# Mutating a minibinder against a Pseudomonas helix-turn-helix protein

One arginine stood out at the binding site, projecting from a target helix toward a pair of binder glutamates and the backbone of a glycine. It belonged to an antitoxin Xre-like helix-turn-helix domain-containing protein from Pseudomonas, the target of a 75-residue minibinder.

Target sequence: MATLATVRPARDLSKEQGVTGLRAALNILDKWQASSEQACRILRISRSTYTRARQRDPAWSVGLDTDQLQRISMVLNIHAALRLLFDNPDNVYGFPAMANHNAFFNGRAPLEIMAQGDMISLYETYRRIDALRGAQW

Starting binder: MKKEISKEQAQEAIDYLKLLKSLGLLEFLDLEKVIKELQEIVKKPGKDSEKEVKDFLKKNGLKEEAEIFLGSDDQ

Predicted structure:
Amino acid sequence: MATLATVRPARDLSKEQGVTGLRAALNILDKWQASSEQACRILRISRSTYTRARQRDPAWSVGLDTDQLQRISMVLNIHAALRLLFDNPDNVYGFPAMANHNAFFNGRAPLEIMAQGDMISLYETYRRIDALRGAQW
Amino acid sequence: MKKEISKEQAQEAIDYLKLLKSLGLLEFLDLEKVIKELQEIVKKPGKDSEKEVKDFLKKNGLKEEAEIFLGSDDQ
Repeated sequence: MATLATVRPARDLSKEQGVTGLRAALNILDKWQASSEQACRILRISRSTYTRARQRDPAWSVGLDTDQLQRISMVLNIHAALRLLFDNPDNVYGFPAMANHNAFFNGRAPLEIMAQGDMISLYETYRRIDALRGAQW
Repeated sequence: MKKEISKEQAQEAIDYLKLLKSLGLLEFLDLEKVIKELQEIVKKPGKDSEKEVKDFLKKNGLKEEAEIFLGSDDQ
């Protein structure tokens, strides 16, 4: 890079990556113990889309808009950040469901904040988890 | 238990790793090399190929990713 250190935020999925990304994000959310309602709010998908994606029909496809693709990207990025933060998969999949007393989470589980449904809540959760890697012990 | 990986599962695994690479995730792993080797493994899947793919991915630091697209064992 010819510039000062470039921050590498979450990159966007292409439309061709949509089904792959959606199914991966749903599997991650399931391992985080998100309810179907929470998963649909986080990704802004309909219950029908949620159900069809999980049936894993190879002929099924879905058109996702830019916002939905960005939400999927955020879930994948949060998972990747947790993978770097924790060696133990019990923590990778437990951390988002556990009450967290860090000032930002303030006793709420990260998953609860993500499930508020707005993009800012999802993005701020990503930022705070990613920042934990930089403030590592 | 022996289980042959289906063409659909193999392609989903490859597609997911390509997705991670395109997003710049897990850059500490040589995802290009892992993808190429995985493609070779799945060209002629044997009767225990699901385990072979899971073991290959685990050896390469991708156990969690394997569980995402191949699922956890049913026990």

All structures and effects on binding were computed, and none was measured. Each design was made from, and compared with, the best so far, called the reference. Mutations were carried forward only when a design became the new reference.

## Design 1: E27D and I68M

The binder's loop residue Glu27 formed a salt bridge with target Arg8. Ile68, in binder helix 4, lay against target Asn27, Ile28 and His79, its backbone hydrogen-bonded to Asn27. With both changed, the predicted hold was neither appreciably tighter nor looser, and the reference stood. Asp27 lost the bridge and Met68 only rested against Asn27, but a new bridge from binder Glu64 to target Lys31 may have compensated.

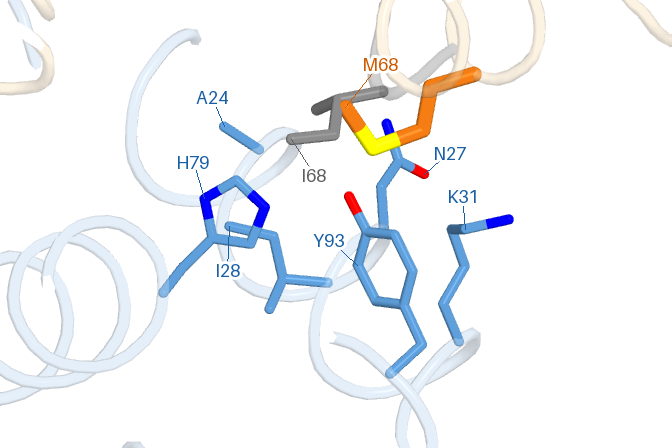
I68M near target Asn27, Ile28 and His79, with the old side chain gray, the new one orange and target residues blue. Throughout, dashed lines are the polar contacts of just the one model drawn; the description keeps to bonds found in a majority of the models.

## Design 2: E12D and L23P

In binder helix 1, Glu12 paired with target Arg23 and Arg56, while Leu23 contacted target Arg11 and Leu13. The model indicated a far weaker interface and could not place the binder reliably. Proline, lacking a backbone amide hydrogen, may have disturbed the helix, though the shorter aspartate could also have contributed.

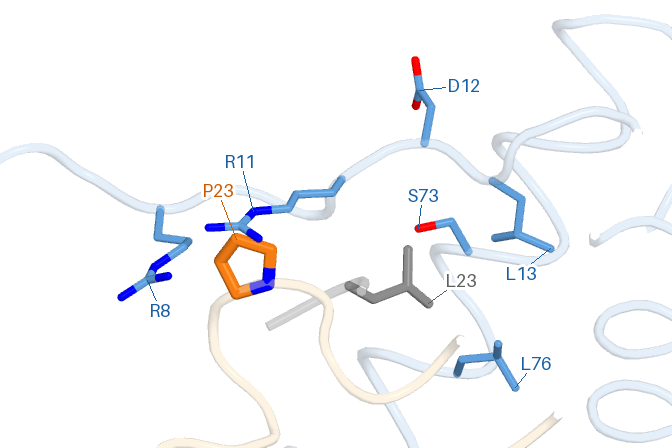
L23P laid onto the earlier pose, near target Arg11, Leu13 and Ser73.

## Design 3: L25I

Leu25, in the binder loop after helix 1, rested on target Leu76, Asn77 and Ala80. Isoleucine was expected to strengthen the complex, and this design became the reference. Ile25 kept Leu76 and Asn77 but left Ala80. Binder Leu23 moved from target Arg11 to Ser73, and binder Leu19 and Ser22 released target Gln17. Branching nearer the backbone perhaps seated the loop better, although the contacts did not clearly explain the gain.

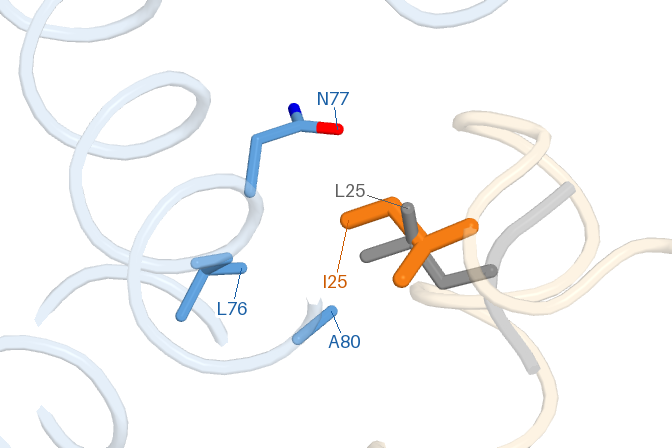
L25I beside target Leu76, Asn77 and Ala80.

## Design 4: L62F and E67Q

In binder helix 4, Leu62 grazed target Arg83, and Glu67 had no persistent partner in the reference. Once both were replaced, predicted affinity was much lower. Phe62 still only grazed Arg83, and Gln67 brushed target Lys31. Such marginal contacts did not account for the loss.

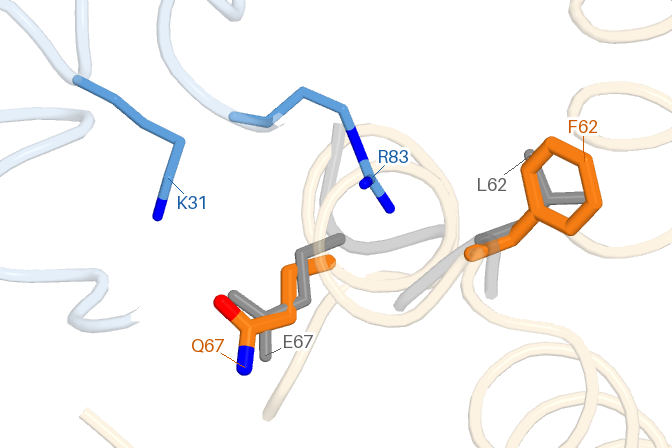
E67Q and L62F with target Lys31 and Arg83.

## Design 5: L19K and F28L

Leu19, in binder helix 1, nestled among target Leu13, Thr20 and Leu76, while the loop residue Phe28 covered target Leu84. The change left the computed hold far looser, with no dependable binding geometry. A charged lysine probably suited this largely nonpolar patch poorly, but its effect was not separated from that of losing the aromatic ring.

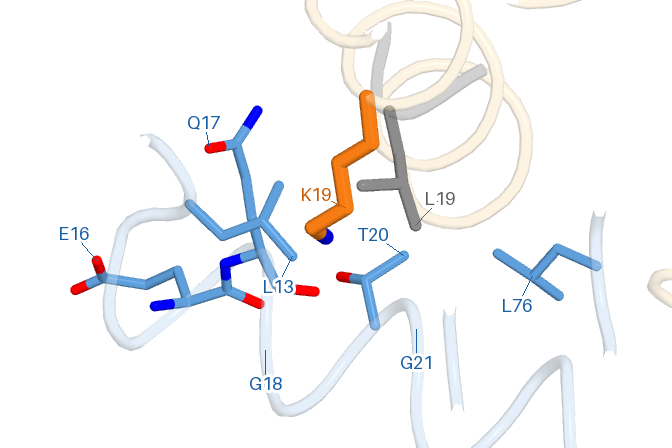
L19K laid onto the earlier pose, near target Leu13, Thr20 and Leu76.

## Design 6: A13I, I25F, L26K and F28L

Ala13 in binder helix 1 had no regular target contact. In the loop, Ile25 met target Leu76 and Asn77, Leu26 met Ala80 and Leu84, and Phe28 met Leu84. According to the model, these mutations weakened the interface greatly. Phe25 and Leu28 each added target Ala80, but Ile13 and Lys26 found no partner, and binder Tyr16 and Leu19 left target Leu76. The altered loop may have displaced helix 1, though no single mutation could be blamed.

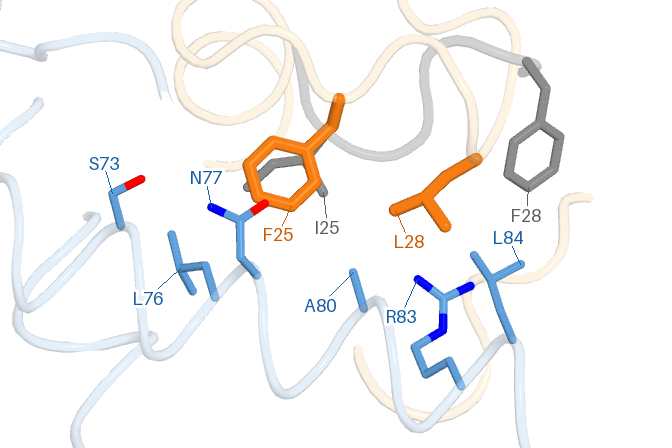
I25F and F28L along target Leu76, Asn77, Ala80 and Leu84.

## Design 7: F28D

The binder's Phe28, which lay over target Leu84, was here mutated alone. Aspartate was expected to weaken the complex. Asp28 made no lasting contact, presumably because a short, charged side chain could not bury the leucine as a phenyl ring did.

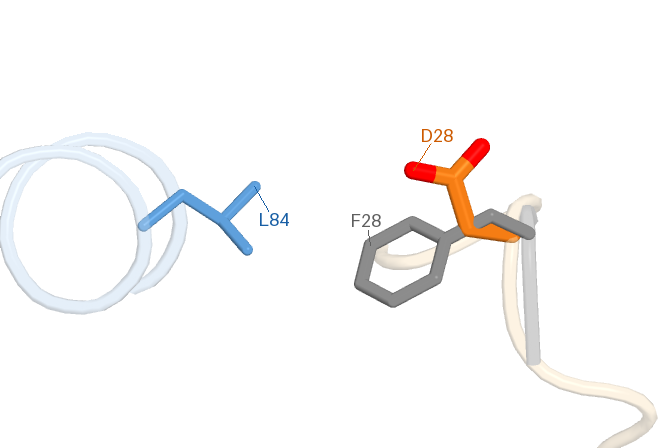
F28D beside target Leu84.

## Design 8: E65V

Glu65, in binder helix 4, leaned against target Arg83 and formed a salt bridge with it. With valine in the sequence, predicted affinity fell sharply. Val65 did not engage the target, and distant contacts also lapsed, from binder Leu19 to target Leu76 and from binder Leu23 to target Ser73. The charge pair probably helped to position the whole binder.

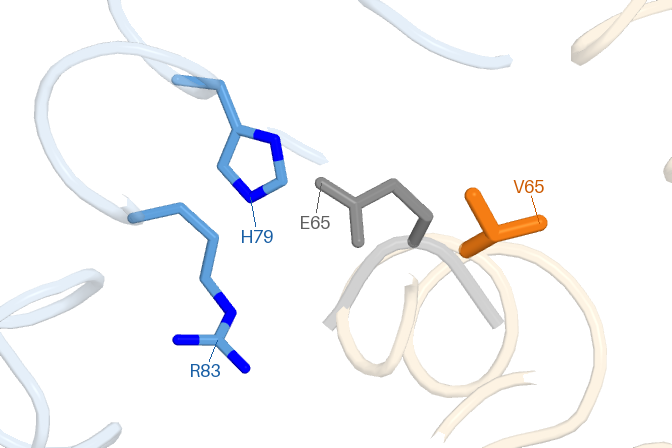
E65V near target His79 and Arg83.

## Design 9: Y16W and L19W

In binder helix 1, Tyr16 contacted target Thr20, Ala24 and Leu76, and Leu19 contacted target Leu13, Thr20 and Leu76. The effect of two tryptophans on the predicted hold was a severe loosening, and the binder's placement became uncertain. Two indole rings a helical turn apart may have been too bulky for this shared surface.

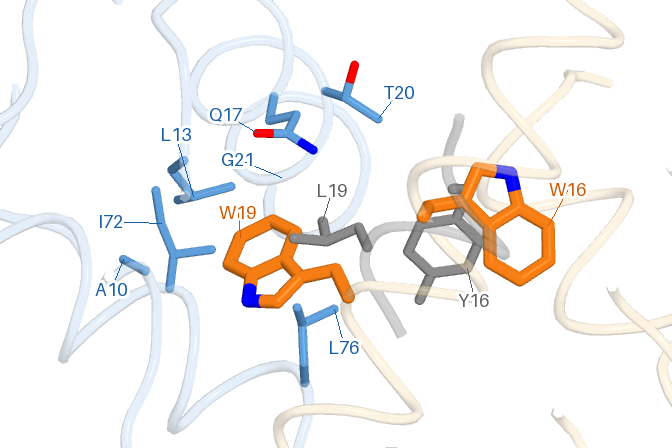
L19W and Y16W near target Leu13, Thr20 and Leu76.

## Design 10: S22L, I25F, F28L and L70F

The backbone of Ser22, in binder helix 1, hydrogen-bonded to target Arg8. In the loop, Ile25 lay on target Leu76 and Asn77 and Phe28 on Leu84, while Leu70 in helix 4 had no stable partner. The modelled interface was much weaker. Leu22 only skimmed target Leu13 and Gln17, Phe25 added target Arg8, and neither Leu28 nor Phe70 engaged the target. Binder Leu19, Leu23 and Leu26 each lost a contact, suggesting a poorer nonpolar fit that new contacts from helix 4 did not offset.

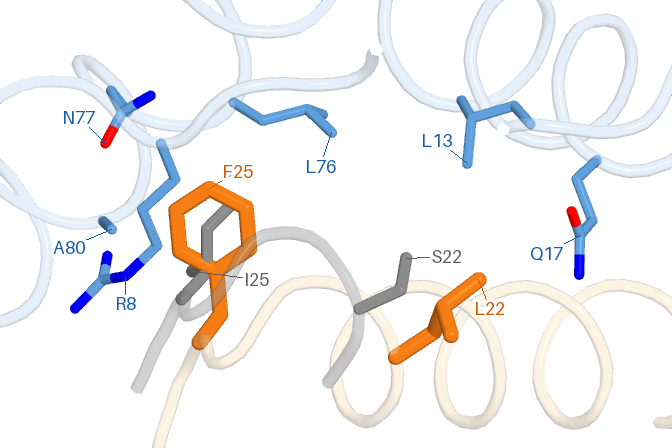
I25F and S22L near target Arg8, Gln17, Leu76 and Asn77.

## Design 11: E64I and S72Y

Glu64, in binder helix 4, lay against target Arg83, Pro89 and Tyr93 and hydrogen-bonded to the tyrosine. The binder's loop residue Ser72 had no consistent contact. These mutations were expected to weaken the complex considerably. Ile64 touched target His79, Arg83 and Tyr93 but lost the hydrogen bond, and Tyr72 just reached target Lys31. Removing a carboxylate from this polar site was a plausible cause, although it was not tested alone.

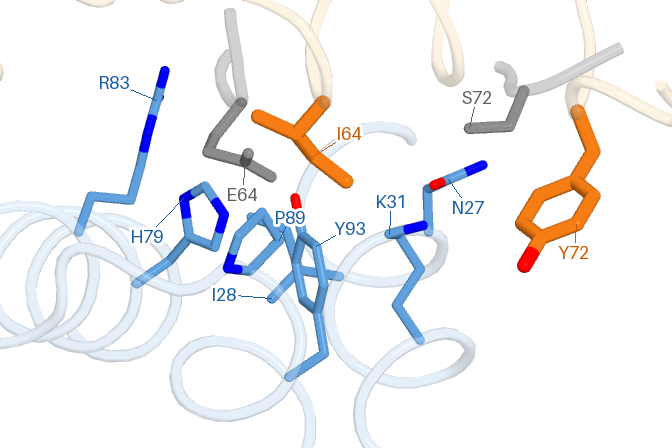
E64I and S72Y with target Lys31, His79, Arg83 and Tyr93.

## Design 12: L19Q and I25R

Binder Leu19 and Ile25 both bore on target Leu76, the former also meeting target Leu13 and Thr20 and the latter Asn77. Once they were mutated, computed affinity was far lower, and no trustworthy complex emerged. Polar groups probably made poor cover for Leu76, since burying them cost their hydrogen bonds to water.

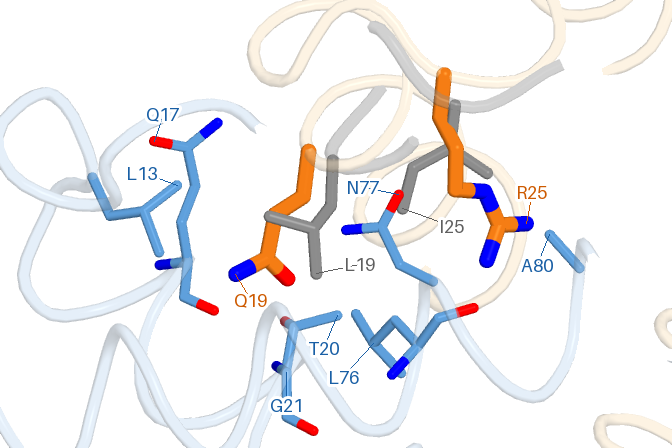
L19Q and I25R laid onto the earlier pose, near target Leu13, Leu76 and Asn77.

## Design 13: L23M

Leu23, at the end of binder helix 1, contacted target Ser73. Changing it to methionine left the predicted hold about the same, and the reference was retained. Met23 also reached target Leu13 and Leu76, but binder Leu19 lost target Leu76 and binder Leu26 lost target Ala80. The gains and losses apparently cancelled.

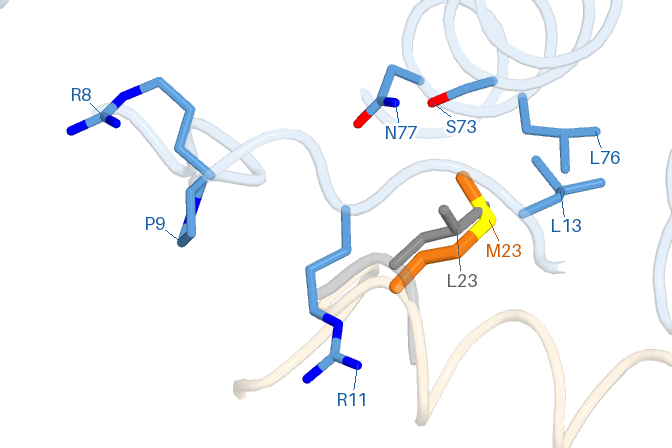
L23M among target Leu13, Ser73 and Leu76.

## Design 14: L19K and I68R

Binder Leu19 lay among target Leu13, Thr20 and Leu76. Ile68 lay against target Ala24, Ile28 and His79, with a backbone hydrogen bond to Asn27. The model gave a far weaker interface and no credible docking position. Both mutations put positive charge on largely nonpolar surfaces. Every replacement of Leu19 had ended this way, though always alongside another mutation.

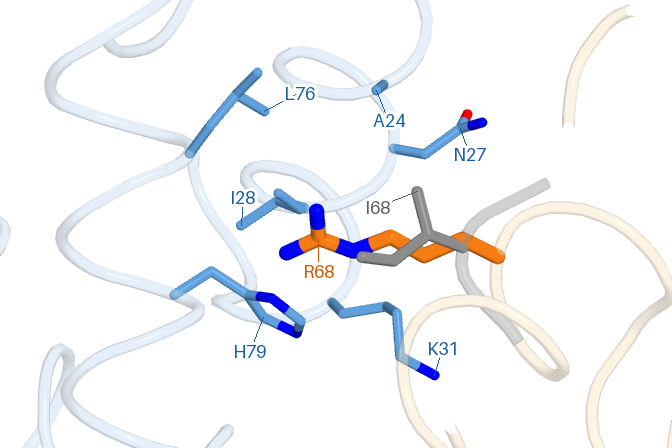
I68R laid onto the earlier pose, near target Ala24, Asn27, Ile28 and His79.

## Design 15: K21E

Lys21, in binder helix 1, made only glancing contact with target Arg8. Reversing its charge was expected to weaken the complex. Glu21 formed no bridge to that arginine, and binder Glu65 lay less closely against target Arg83. The contacts offered no clear explanation.

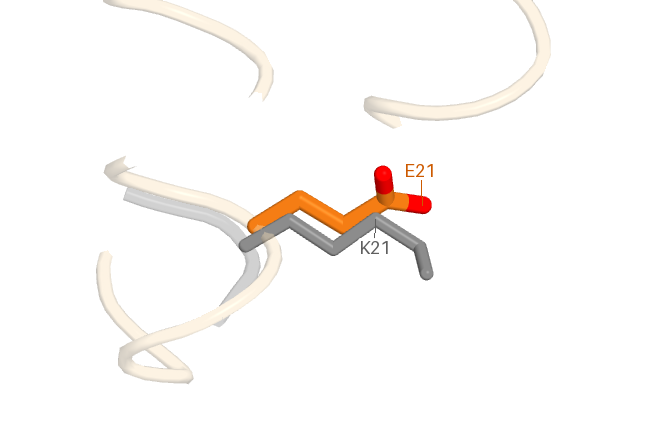
K21E, with no target residue close enough to be drawn.

## Design 16: K63M

Lys63, in binder helix 4, lightly touched target Arg83. With methionine there, predicted affinity was lower. Met63 made no sustained contact. Binder Leu19 and Ser22 regained target Gln17, and binder Phe69 regained a backbone bond to target Arg56, while contacts with target Ser73, Leu76 and Ala80 were lost. The cost may have come indirectly, through a shifted pose.

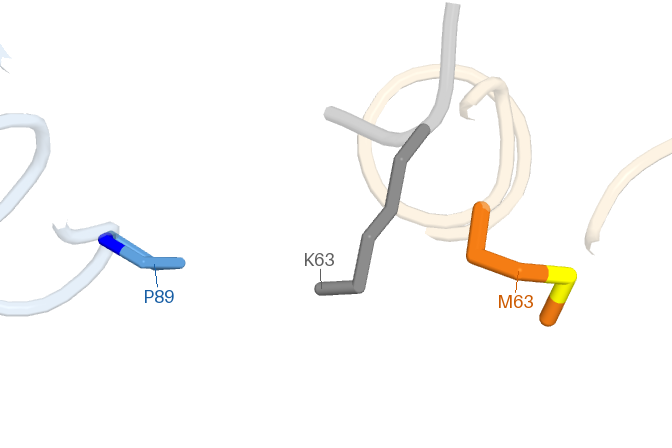
K63M near target Pro89.

## Design 17: E12F and L23W

In binder helix 1, Glu12 formed a salt bridge with target Arg56, and Leu23 touched target Ser73. The change tightened the predicted hold, making this design the reference. Phe12 gave up the bridge to lie against target Thr20, Arg23 and Ala24, while Trp23 spread across target Pro9, Leu13, Ile72, Ser73 and Leu76. The rings probably buried surface that the smaller residues had left open, but their separate contributions were unknown.

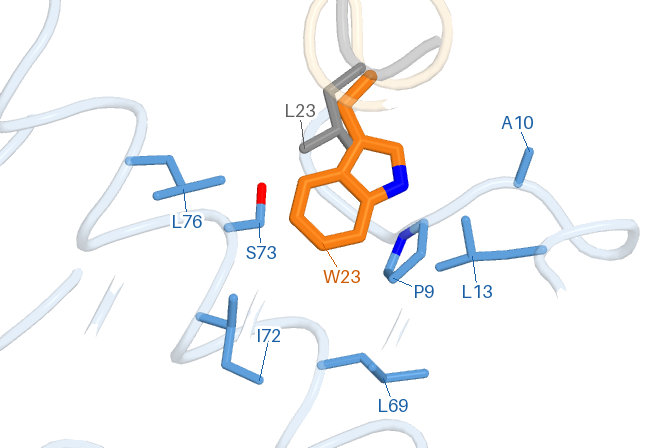
L23W among target Pro9, Leu13, Ile72, Ser73 and Leu76.

## Design 18: E64Q and E65M

In binder helix 4, Glu64 contacted target Arg83, Pro89 and Tyr93, hydrogen-bonding to the last, and Glu65 paired with Arg83. The model showed a greatly weakened interface. Gln64 stayed against Arg83 and Pro89, added target Val92 and kept a backbone-mediated bond to Tyr93, while Met65 turned to target His79. As with E65V, the salt bridge was gone, suggesting that nonpolar contact could not replace charge here.

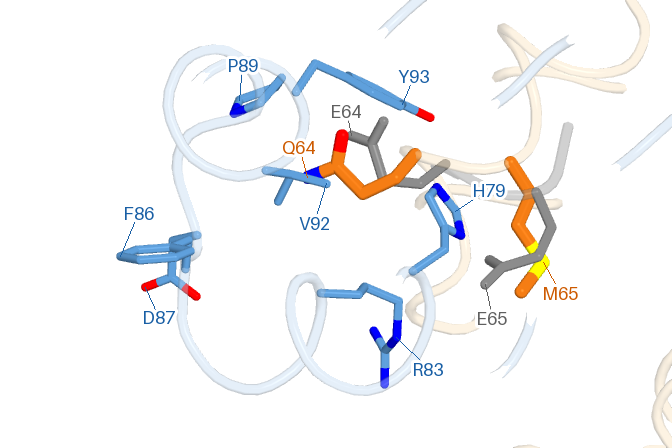
E64Q and E65M near target His79, Arg83, Pro89 and Tyr93.

## Design 19: D15N, E27P, F69M and S72E

Asp15, in binder helix 1, rested on target Thr20. Phe69 in helix 4 and the loop residues Glu27 and Ser72 had no persistent target contacts in the reference. Together the mutations were expected to strengthen the complex, and the design became the reference. Asn15 kept Thr20 and hydrogen-bonded to target Glu16, while binder Ile68 gained target Lys31. The other three new residues stayed clear of the target. Replacing an acid with an amide beside Glu16 may have relieved repulsion, and Pro27 may have stiffened the loop, but neither was tested alone.

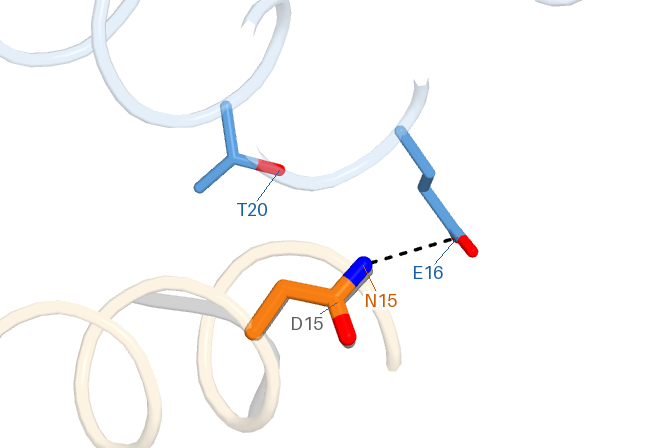
D15N beside target Glu16 and Thr20.

## The best design

Design 19 was the best overall, carrying E12F, D15N, L23W, L25I, E27P, F69M and S72E. It was predicted to bind far better than the starting binder, with a confidently modelled interface.

Final binder: MKKEISKEQAQFAINYLKLLKSWGILPFLDLEKVIKELQEIVKKPGKDSEKEVKDFLKKNGLKEEAEIMLGEDDQ

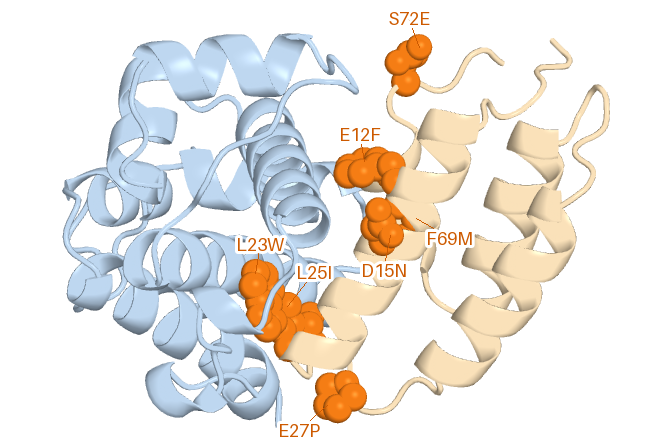
The final complex, with the target pale blue, the binder pale orange and side chains that differ from the start as orange spheres.

## What the predictions favored

The predictions favored nonpolar cover around target Leu13, Leu76 and Leu84. Binder Tyr16, Leu19 and Ile25 supplied it, with Leu26 and Phe28 extending over Leu84. Aromatic rings at binder positions 12 and 23 helped as a pair, and a neutral amide at position 15 appeared to suit target Glu16. In helix 4, Ile68 covered target Ala24 and Ile28, although a design with methionine there was tolerated.

Target Arg83 called for an acid at binder position 65, supported by the Gly61 backbone and by Glu64, which also hydrogen-bonded to target Tyr93. The salt bridges to target Arg8 and Arg56, by contrast, appeared dispensable.

The predictions argued against removing Glu65, placing an acid at position 28, or making K21E or K63M, despite the peripheral location of those lysines. On the weaker evidence of combined mutations, they also disfavored replacing Glu64, proline at position 23, polar or charged side chains at 19, 25, 26 and 68, and larger rings at 16, 19 and 25.